Student: The target is the DUF3343 domain-containing protein from Romboutsia: MNEMYIVSFNSTHHAIRLDKLLSEASVRATTLPTPREITASCGISIRFLYDDIDKVKNTLIENSVEYKGIYKITRLENGSKKVENID

The starting nanobody is: QVQLVESGGGLVQAGGTLKLSCAASGSIFIFNEMAWYRQAPGKQRELVASIRALGHKTYADSVKGRFTISKDNAENTLYLRMNSLKPEDTAVYYCKASLYLDFEDYDYWGQGTQVTVSS

Predicted structure:
Amino acid sequence: MNEMYIVSFNSTHHAIRLDKLLSEASVRATTLPTPREITASCGISIRFLYDDIDKVKNTLIENSVEYKGIYKITRLENGSKKVENID
Amino acid sequence: QVQLVESGGGLVQAGGTLKLSCAASGSIFIFNEMAWYRQAPGKQRELVASIRALGHKTYADSVKGRFTISKDNAENTLYLRMNSLKPEDTAVYYCKASLYLDFEDYDYWGQGTQVTVSS
Repeated sequence: MNEMYIVSFNSTHHAIRLDKLLSEASVRATTLPTPREITASCGISIRFLYDDIDKVKNTLIENSVEYKGIYKITRLENGSKKVENID
Repeated sequence: QVQLVESGGGLVQAGGTLKLSCAASGSIFIFNEMAWYRQAPGKQRELVASIRALGHKTYADSVKGRFTISKDNAENTLYLRMNSLKPEDTAVYYCKASLYLDFEDYDYWGQGTQVTVSS
């Protein structure tokens, strides 16, 4: 509800690789633009459910998928977002 | 309001072919994932095939090589081409569409279309 979890990427290629691997593993995931709170440049991220975090991390490691970071993003009452690196 | 309407089901002999369609309306967003599920009497609903917004397709092992999922984004229509049908494929087939926004998830289901494969 007020929090989401993402893997961010500098490369569209690696984001597409993770999306494919998670689809094959029946892990719910979707692409979104990387939040500006993480980077000022263009980027792509994949949102996943927290219950799948270990599966996502293992997939990244086992397949040598390059990524920028793994983050928890919390929507605050004032409309701003809190970003935590949880890698 | 998002609506999903399936069509193309029916009665077919084993070895036959059917093409299911699912017309989606009411969304200003492209769905993150669309899928076909099926449910035979007395069984749990199971995933048959899915297609993600980036184009990756996934199939249940029982249908690999026989079924093909595709999507026409211009018509906002999902398809399932079913070849080499078997009596075991007899089920109600459901269309599902998923829309994932930043903090909100929405799943939509169609009413289903019956597929019956006679031996």

Nothing here is measured; all structures and effects on binding are a model's predictions.

Numbering sequentially along each chain, does the binder change R52->Q weaken its hold?

Tutor: Yes, the predicted hold is weaker. In CDR2, R52 forms a salt bridge with target D19 and hydrogen-bonds to the backbone of V27 and A29. Glutamine lacks that charge and reach, which may be why the variant cannot be placed reliably.

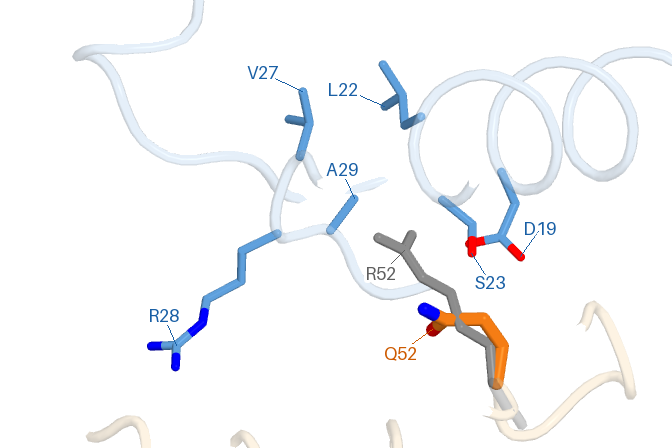
R52->Q overlaid on the parent's pose near target D19, V27 and A29, with the old side chain gray, the new orange and the target blue. Here and below, any dashes link polar atoms that lie close in one sampled model; some don't hold up in repeat predictions, and the text doesn't count them.

Student: What would you expect from R52->K/Y100->W/F103->L?

Tutor: Expect weaker binding. In CDR3, Y100 lies against target R28, A29 and T30, and F103 against N2, E3, M4 and R75. The variant has no dependable pose, and no single change can be blamed.

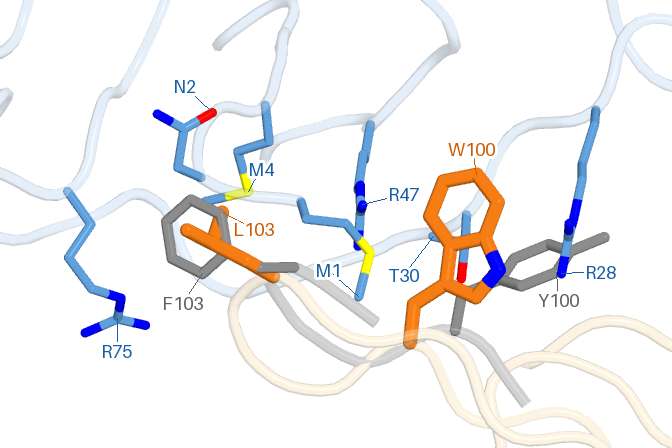
F103->L and Y100->W with target M4, R28, T30 and R75.

Student: Does L54->H make the binder stick better?

Tutor: No, predicted binding is worse. L54 in CDR2 rests on target I16, D19 and T31. Polar histidine probably suits this partly greasy patch less well, though its placement is uncertain.

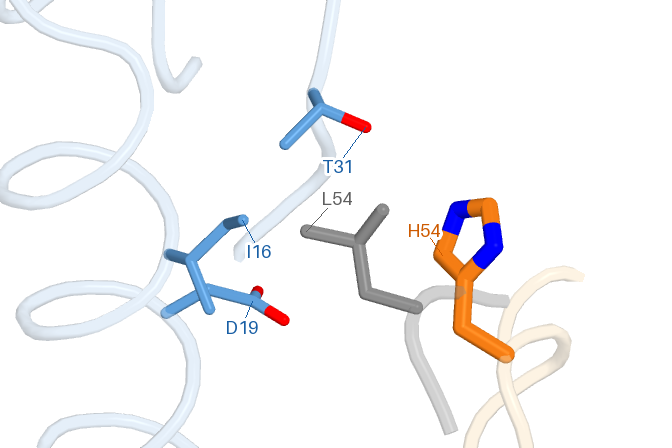
L54->H beside target I16, D19 and T31.

Student: Predict the effect of H56->Y on complex formation.

Tutor: It is predicted to be disfavoured. H56 in CDR2 lies along the target helix at K20, S23 and E24. Tyrosine may be too bulky, but there is no trustworthy pose to check.

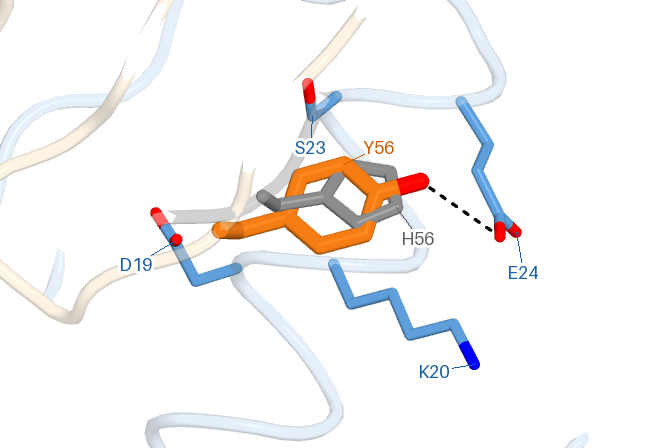
H56->Y beside target K20, S23 and E24.

Student: Is binding lower or higher after I28->N/F29->P/Y100->F?

Tutor: Far higher, the model predicts, so this becomes the parent for the next step. Without its hydroxyl, residue 100 loses a hydrogen bond to target R28 and settles against M4, T30, L32 and R47. Binder D102 gains a salt bridge and backbone hydrogen bond with target R75. The CDR1 positions 28 and 29 make no lasting contact before or after, but could contribute through loop shape.

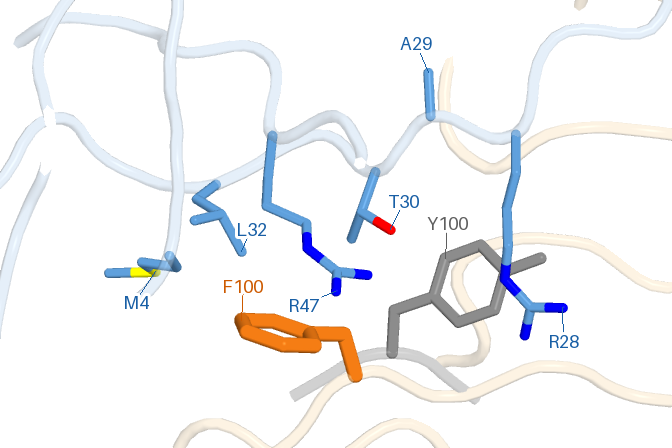
Y100->F among target M4, R28, T30, L32 and R47.

Student: Does the reversal F100->Y loosen the hold?

Tutor: Yes, the modelled hold is far weaker. The ring returns to target R28, A29 and T30, and binder D102 loses target R75. This isolates position 100: in this parent, the hydroxyl seems to draw the ring away from a better, more hydrophobic seat.

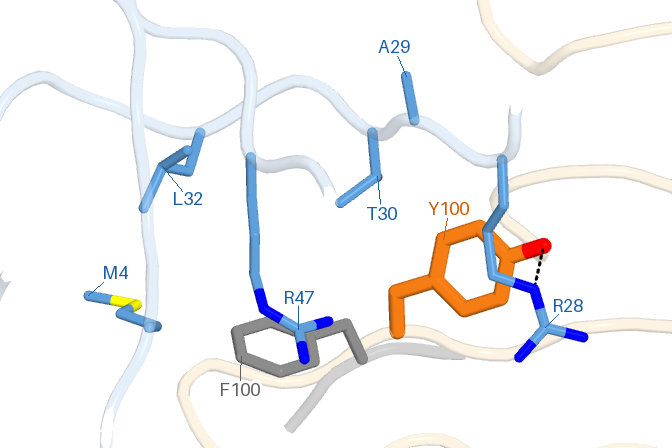
F100->Y among target M4, R28, A29 and T30.

Student: What should I expect from D102->E/F103->W/D107->N?

Tutor: Expect much weaker binding. Binder residue 102 switches its salt bridge from target R75 to K81, residue 107 trades its bridge with target R28 for a hydrogen bond, and F100 slips off target M4. Tryptophan keeps the neighbours that phenylalanine had, so the other changes look more suspect.

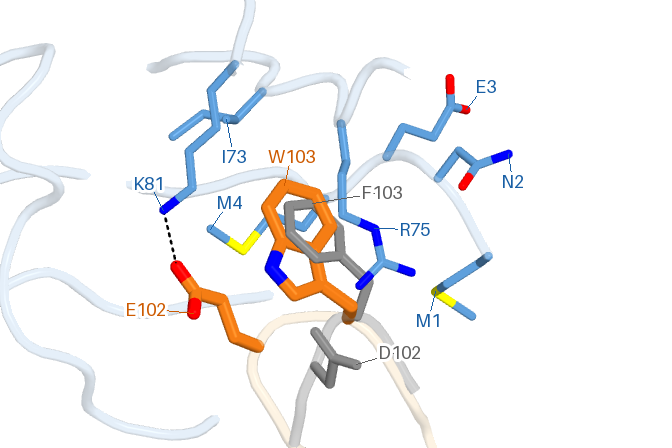
F103->W and D102->E with target M4, I73, R75 and K81.

Student: Does D107->E improve binding?

Tutor: Yes, predicted binding improves, and this becomes the parent. D107 in CDR3 pairs with target R28, whereas the longer glutamate has no stable partner. The contacts do not explain the gain.

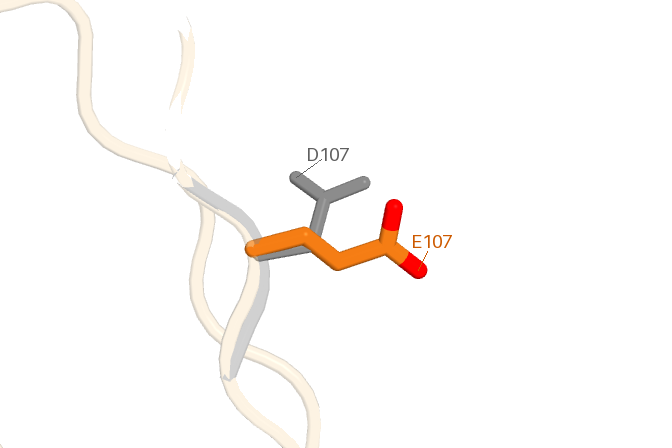
D107->E, with the old binder overlaid on the new pose and no target residue near enough to draw.

Student: How does F103->E affect complex formation?

Tutor: It is predicted to be strongly disfavoured, with no reliable pose. Binder F103 nestles among target N2, E3, M4, I73, R75 and K81. Despite the positive charges nearby, this site appears to want a broad nonpolar surface.

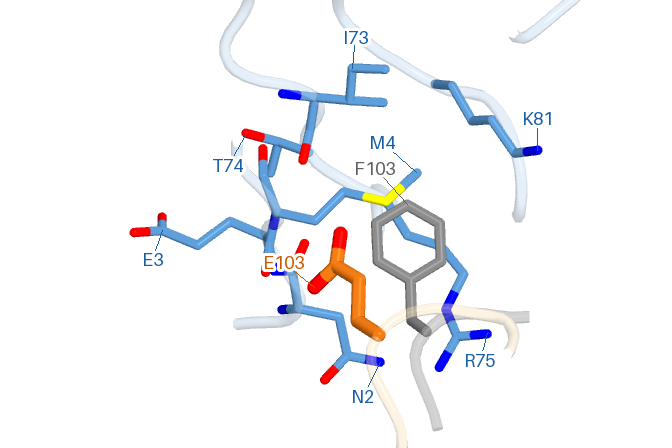
F103->E overlaid on the parent's pose near target M4, I73, R75 and K81.

Student: Is binding lower or higher with A53->Y/L54->P/F103->L?

Tutor: Far lower in the prediction, and the pose is unresolved. Binder A53 only grazes target T31, while L54 covers A15, I16, D19 and T31. Proline could distort CDR2, tyrosine could crowd it, and leucine could underfill the site of F103.

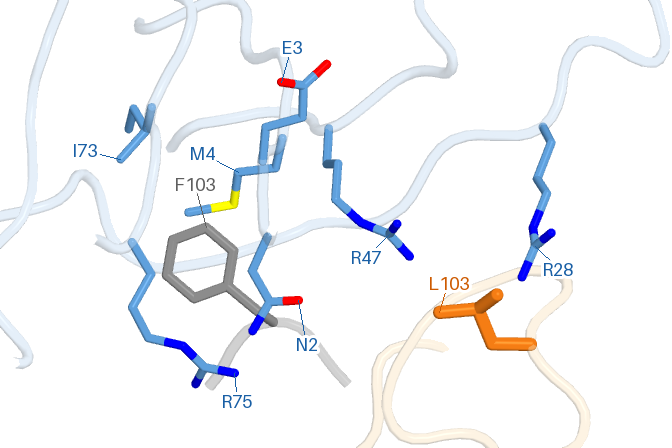
F103->L overlaid on the parent's pose near target N2, M4, I73 and R75.

Student: Does L54->I/H56->F/F100->W reduce the hold?

Tutor: Yes, the predicted hold drops sharply and the binder shifts. Isoleucine keeps only target D19, while F56 spreads from target K20 onto I16 and D19. Binder W100 leaves target M4 for a patch including R28, F48 and L49, and D102 loses target R75. The new shapes apparently fit poorly despite being hydrophobic.

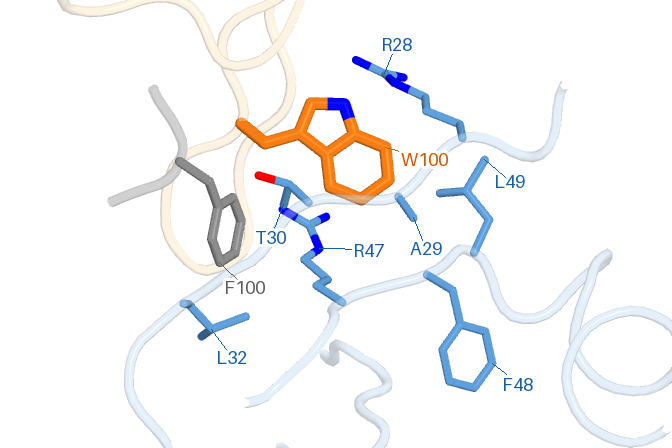
F100->W with target R28, T30, R47, F48 and L49.

Student: What would you expect of N28->I/A53->S/H56->F?

Tutor: Expect weaker binding. Binder residue 28 still has no steady contact, serine skims target T31 as alanine does, and F56 touches target S23 as well as K20. These small differences leave the loss unexplained.

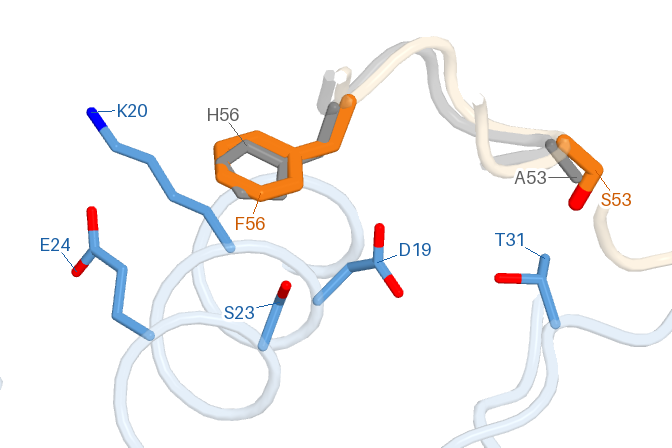
H56->F and A53->S near target K20, S23 and T31.

Student: Does A53->L/F100->I/D105->W help the binder stick?

Tutor: No, computed binding is far worse. L53 reaches target T31, but I100 exchanges target M4 and R47 for T30. In CDR3, W105 also lands on target T30, giving up aspartate's salt bridge with R47. Losing both ring and charge plausibly outweighs the added contacts.

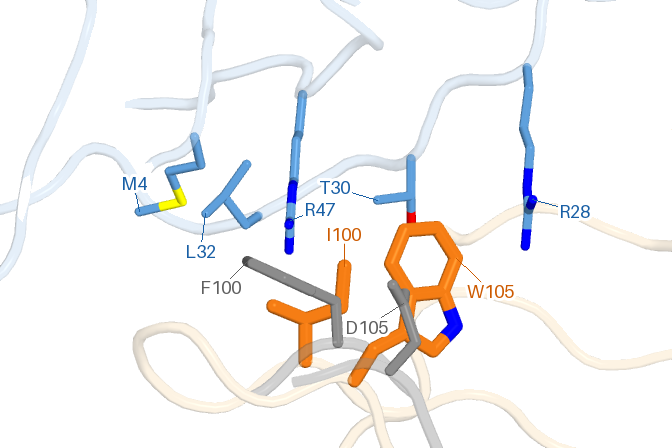
F100->I and D105->W near target M4, T30 and R47.

Student: Predict what R52->V does to complex formation.

Tutor: It is predicted to be heavily disfavoured. Valine hardly reaches target D19, and both the salt bridge and the hydrogen bond to the A29 backbone disappear. As with glutamine, this suggests the position needs length and positive charge.

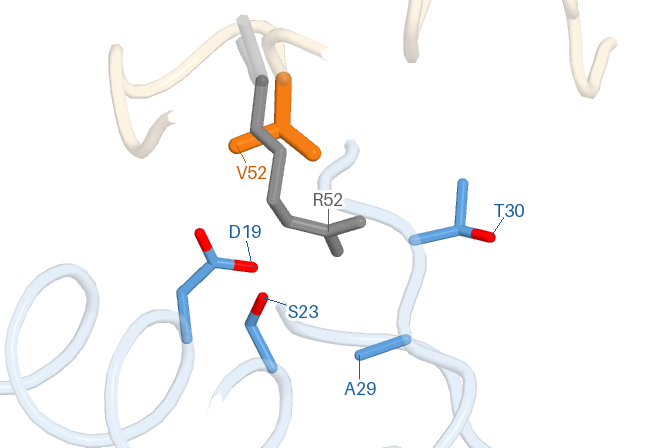
R52->V near target D19, S23 and A29.

Student: Does binding fall or rise after N32->Q/L54->T/H56->N?

Tutor: It falls steeply in the model, and the pose moves. Residue 32 in CDR1 stays on target T30. Binder T54 and N56 both hydrogen-bond to target D19, but leucine's packing is gone and F100 leaves target M4. The new polar bonds seem a poor substitute for nonpolar contact.

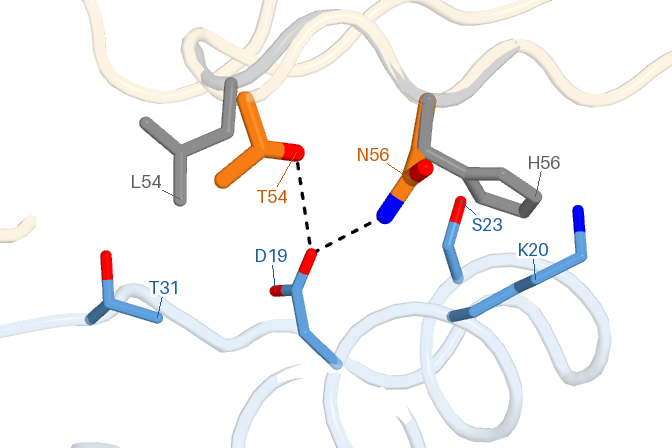
L54->T and H56->N near target D19, K20 and T31, with the old binder overlaid on the new pose.

Student: Does N32->Q/H56->N/F100->Y weaken the grip?

Tutor: Yes, the predicted grip weakens. Q32 keeps target T30, N56 adds a hydrogen bond to target D19, and this time Y100 stays on target M4 and R47. Its hydroxyl may be costly to bury, but the contacts show no clear cause.

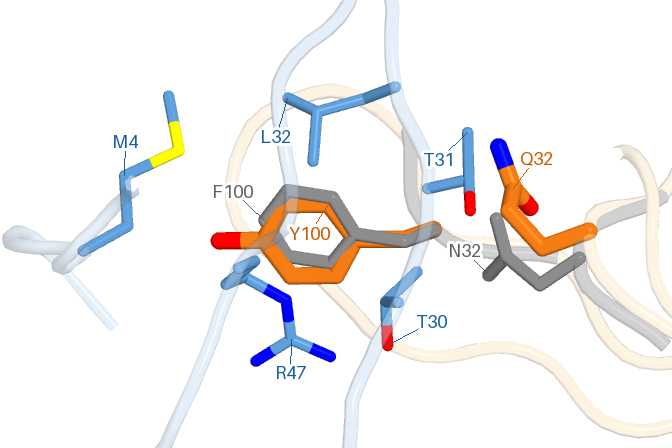
F100->Y and N32->Q near target M4, T30 and R47.

Student: What do you expect from R52->K/H56->F/F100->W?

Tutor: Expect far weaker binding. Lysine retains the bonds to target D19 and A29, F56 adds target S23 and E24, and W100 adds target T30. The contacts do not account for the loss, though each change also appears in another losing combination.

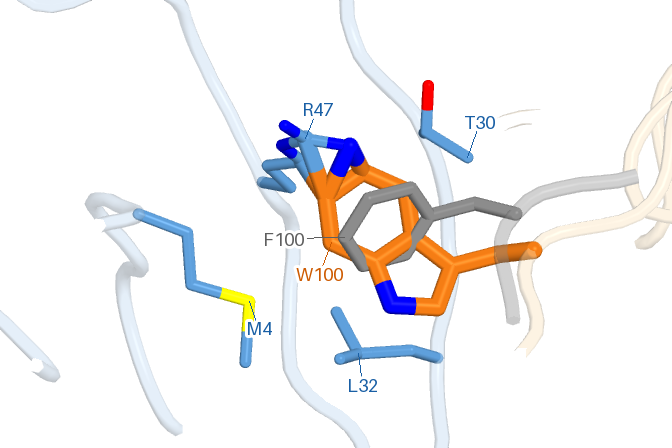
F100->W among target M4, T30, L32 and R47.

Student: Does F100->L make it stick better?

Tutor: No, modelled binding is worse. Leucine keeps target R47 and picks up T30 and L32, but loses M4. Hydrophobicity alone seems insufficient; a flat phenyl ring probably fits better.

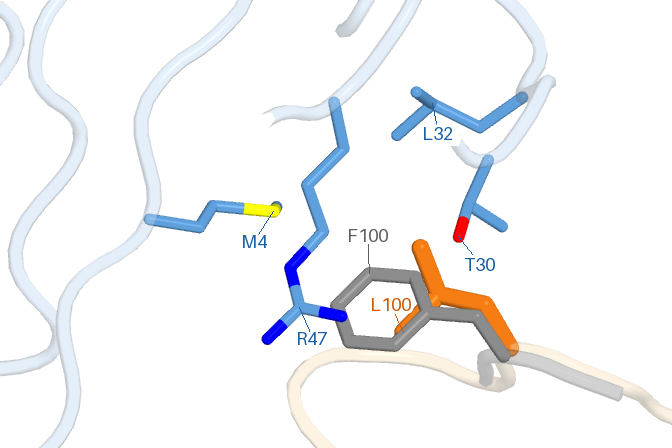
F100->L among target M4, T30, L32 and R47.

Student: What is the outlook for complex formation with N32->Y/A53->I/F103->W?

Tutor: It is predicted to be favoured, and these changes are kept. Y32 stays on target T30, I53 presses against target T31 where alanine only brushes it, and W103 adds target T74 to the ring's neighbours. Binder F100 regains target T30, although D102 loses its backbone hydrogen bond to target R75. Fuller packing is a plausible reason, but no change is isolated.

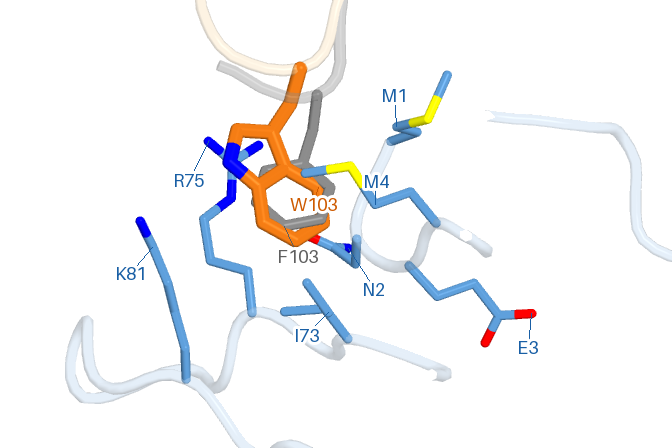
F103->W among target N2, M4, I73, R75 and K81.

Student: Which design is best overall?

Tutor: The one carrying I28->N/F29->P/N32->Y/A53->I/Y100->F/F103->W/D107->E. It has a confidently modelled interface and is predicted to bind far better than the start: QVQLVESGGGLVQAGGTLKLSCAASGSNPIFYEMAWYRQAPGKQRELVASIRILGHKTYADSVKGRFTISKDNAENTLYLRMNSLKPEDTAVYYCKASLFLDWEDYEYWGQGTQVTVSS

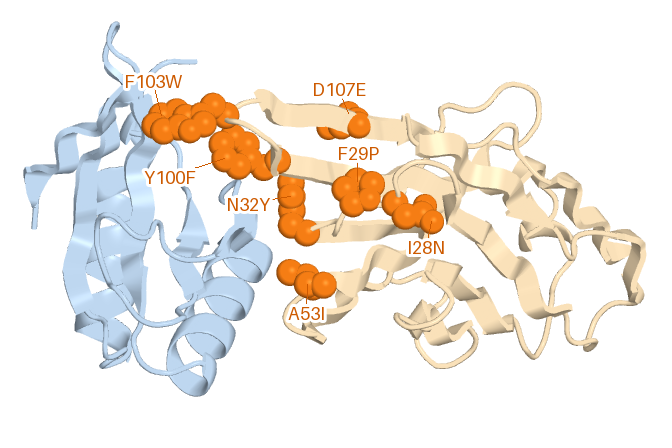
The final complex, with the target pale blue, the binder pale orange and side chains that differ from the start as orange spheres.

Student: What does this target want from a binder?

Tutor: In CDR2, the predictions favour arginine at 52 to reach target D19 and the A29 backbone, leucine at 54 for the patch around target I16 and T31, and histidine at 56 beside target K20.

In CDR3, they favour phenylalanine at 100 against target M4 and R47, and a large aromatic at 103 between the target's N-terminal residues and I73, R75 and K81. Aspartates at 102 and 105 pair with target R75 and with R28 and R47, respectively, though neither is changed alone. Glutamate is preferred to aspartate at 107 for unclear reasons, while Y32, I53 and W103 are supported only as a group.

The predictions argue against shortening or neutralising binder residue 52, putting polar groups at 54, or placing an acid at 103. At 100 they disfavour tyrosine and leucine, and every combination with tryptophan there fares worse. An extra hydrogen bond or a longer list of contacts is no guarantee of better predicted binding.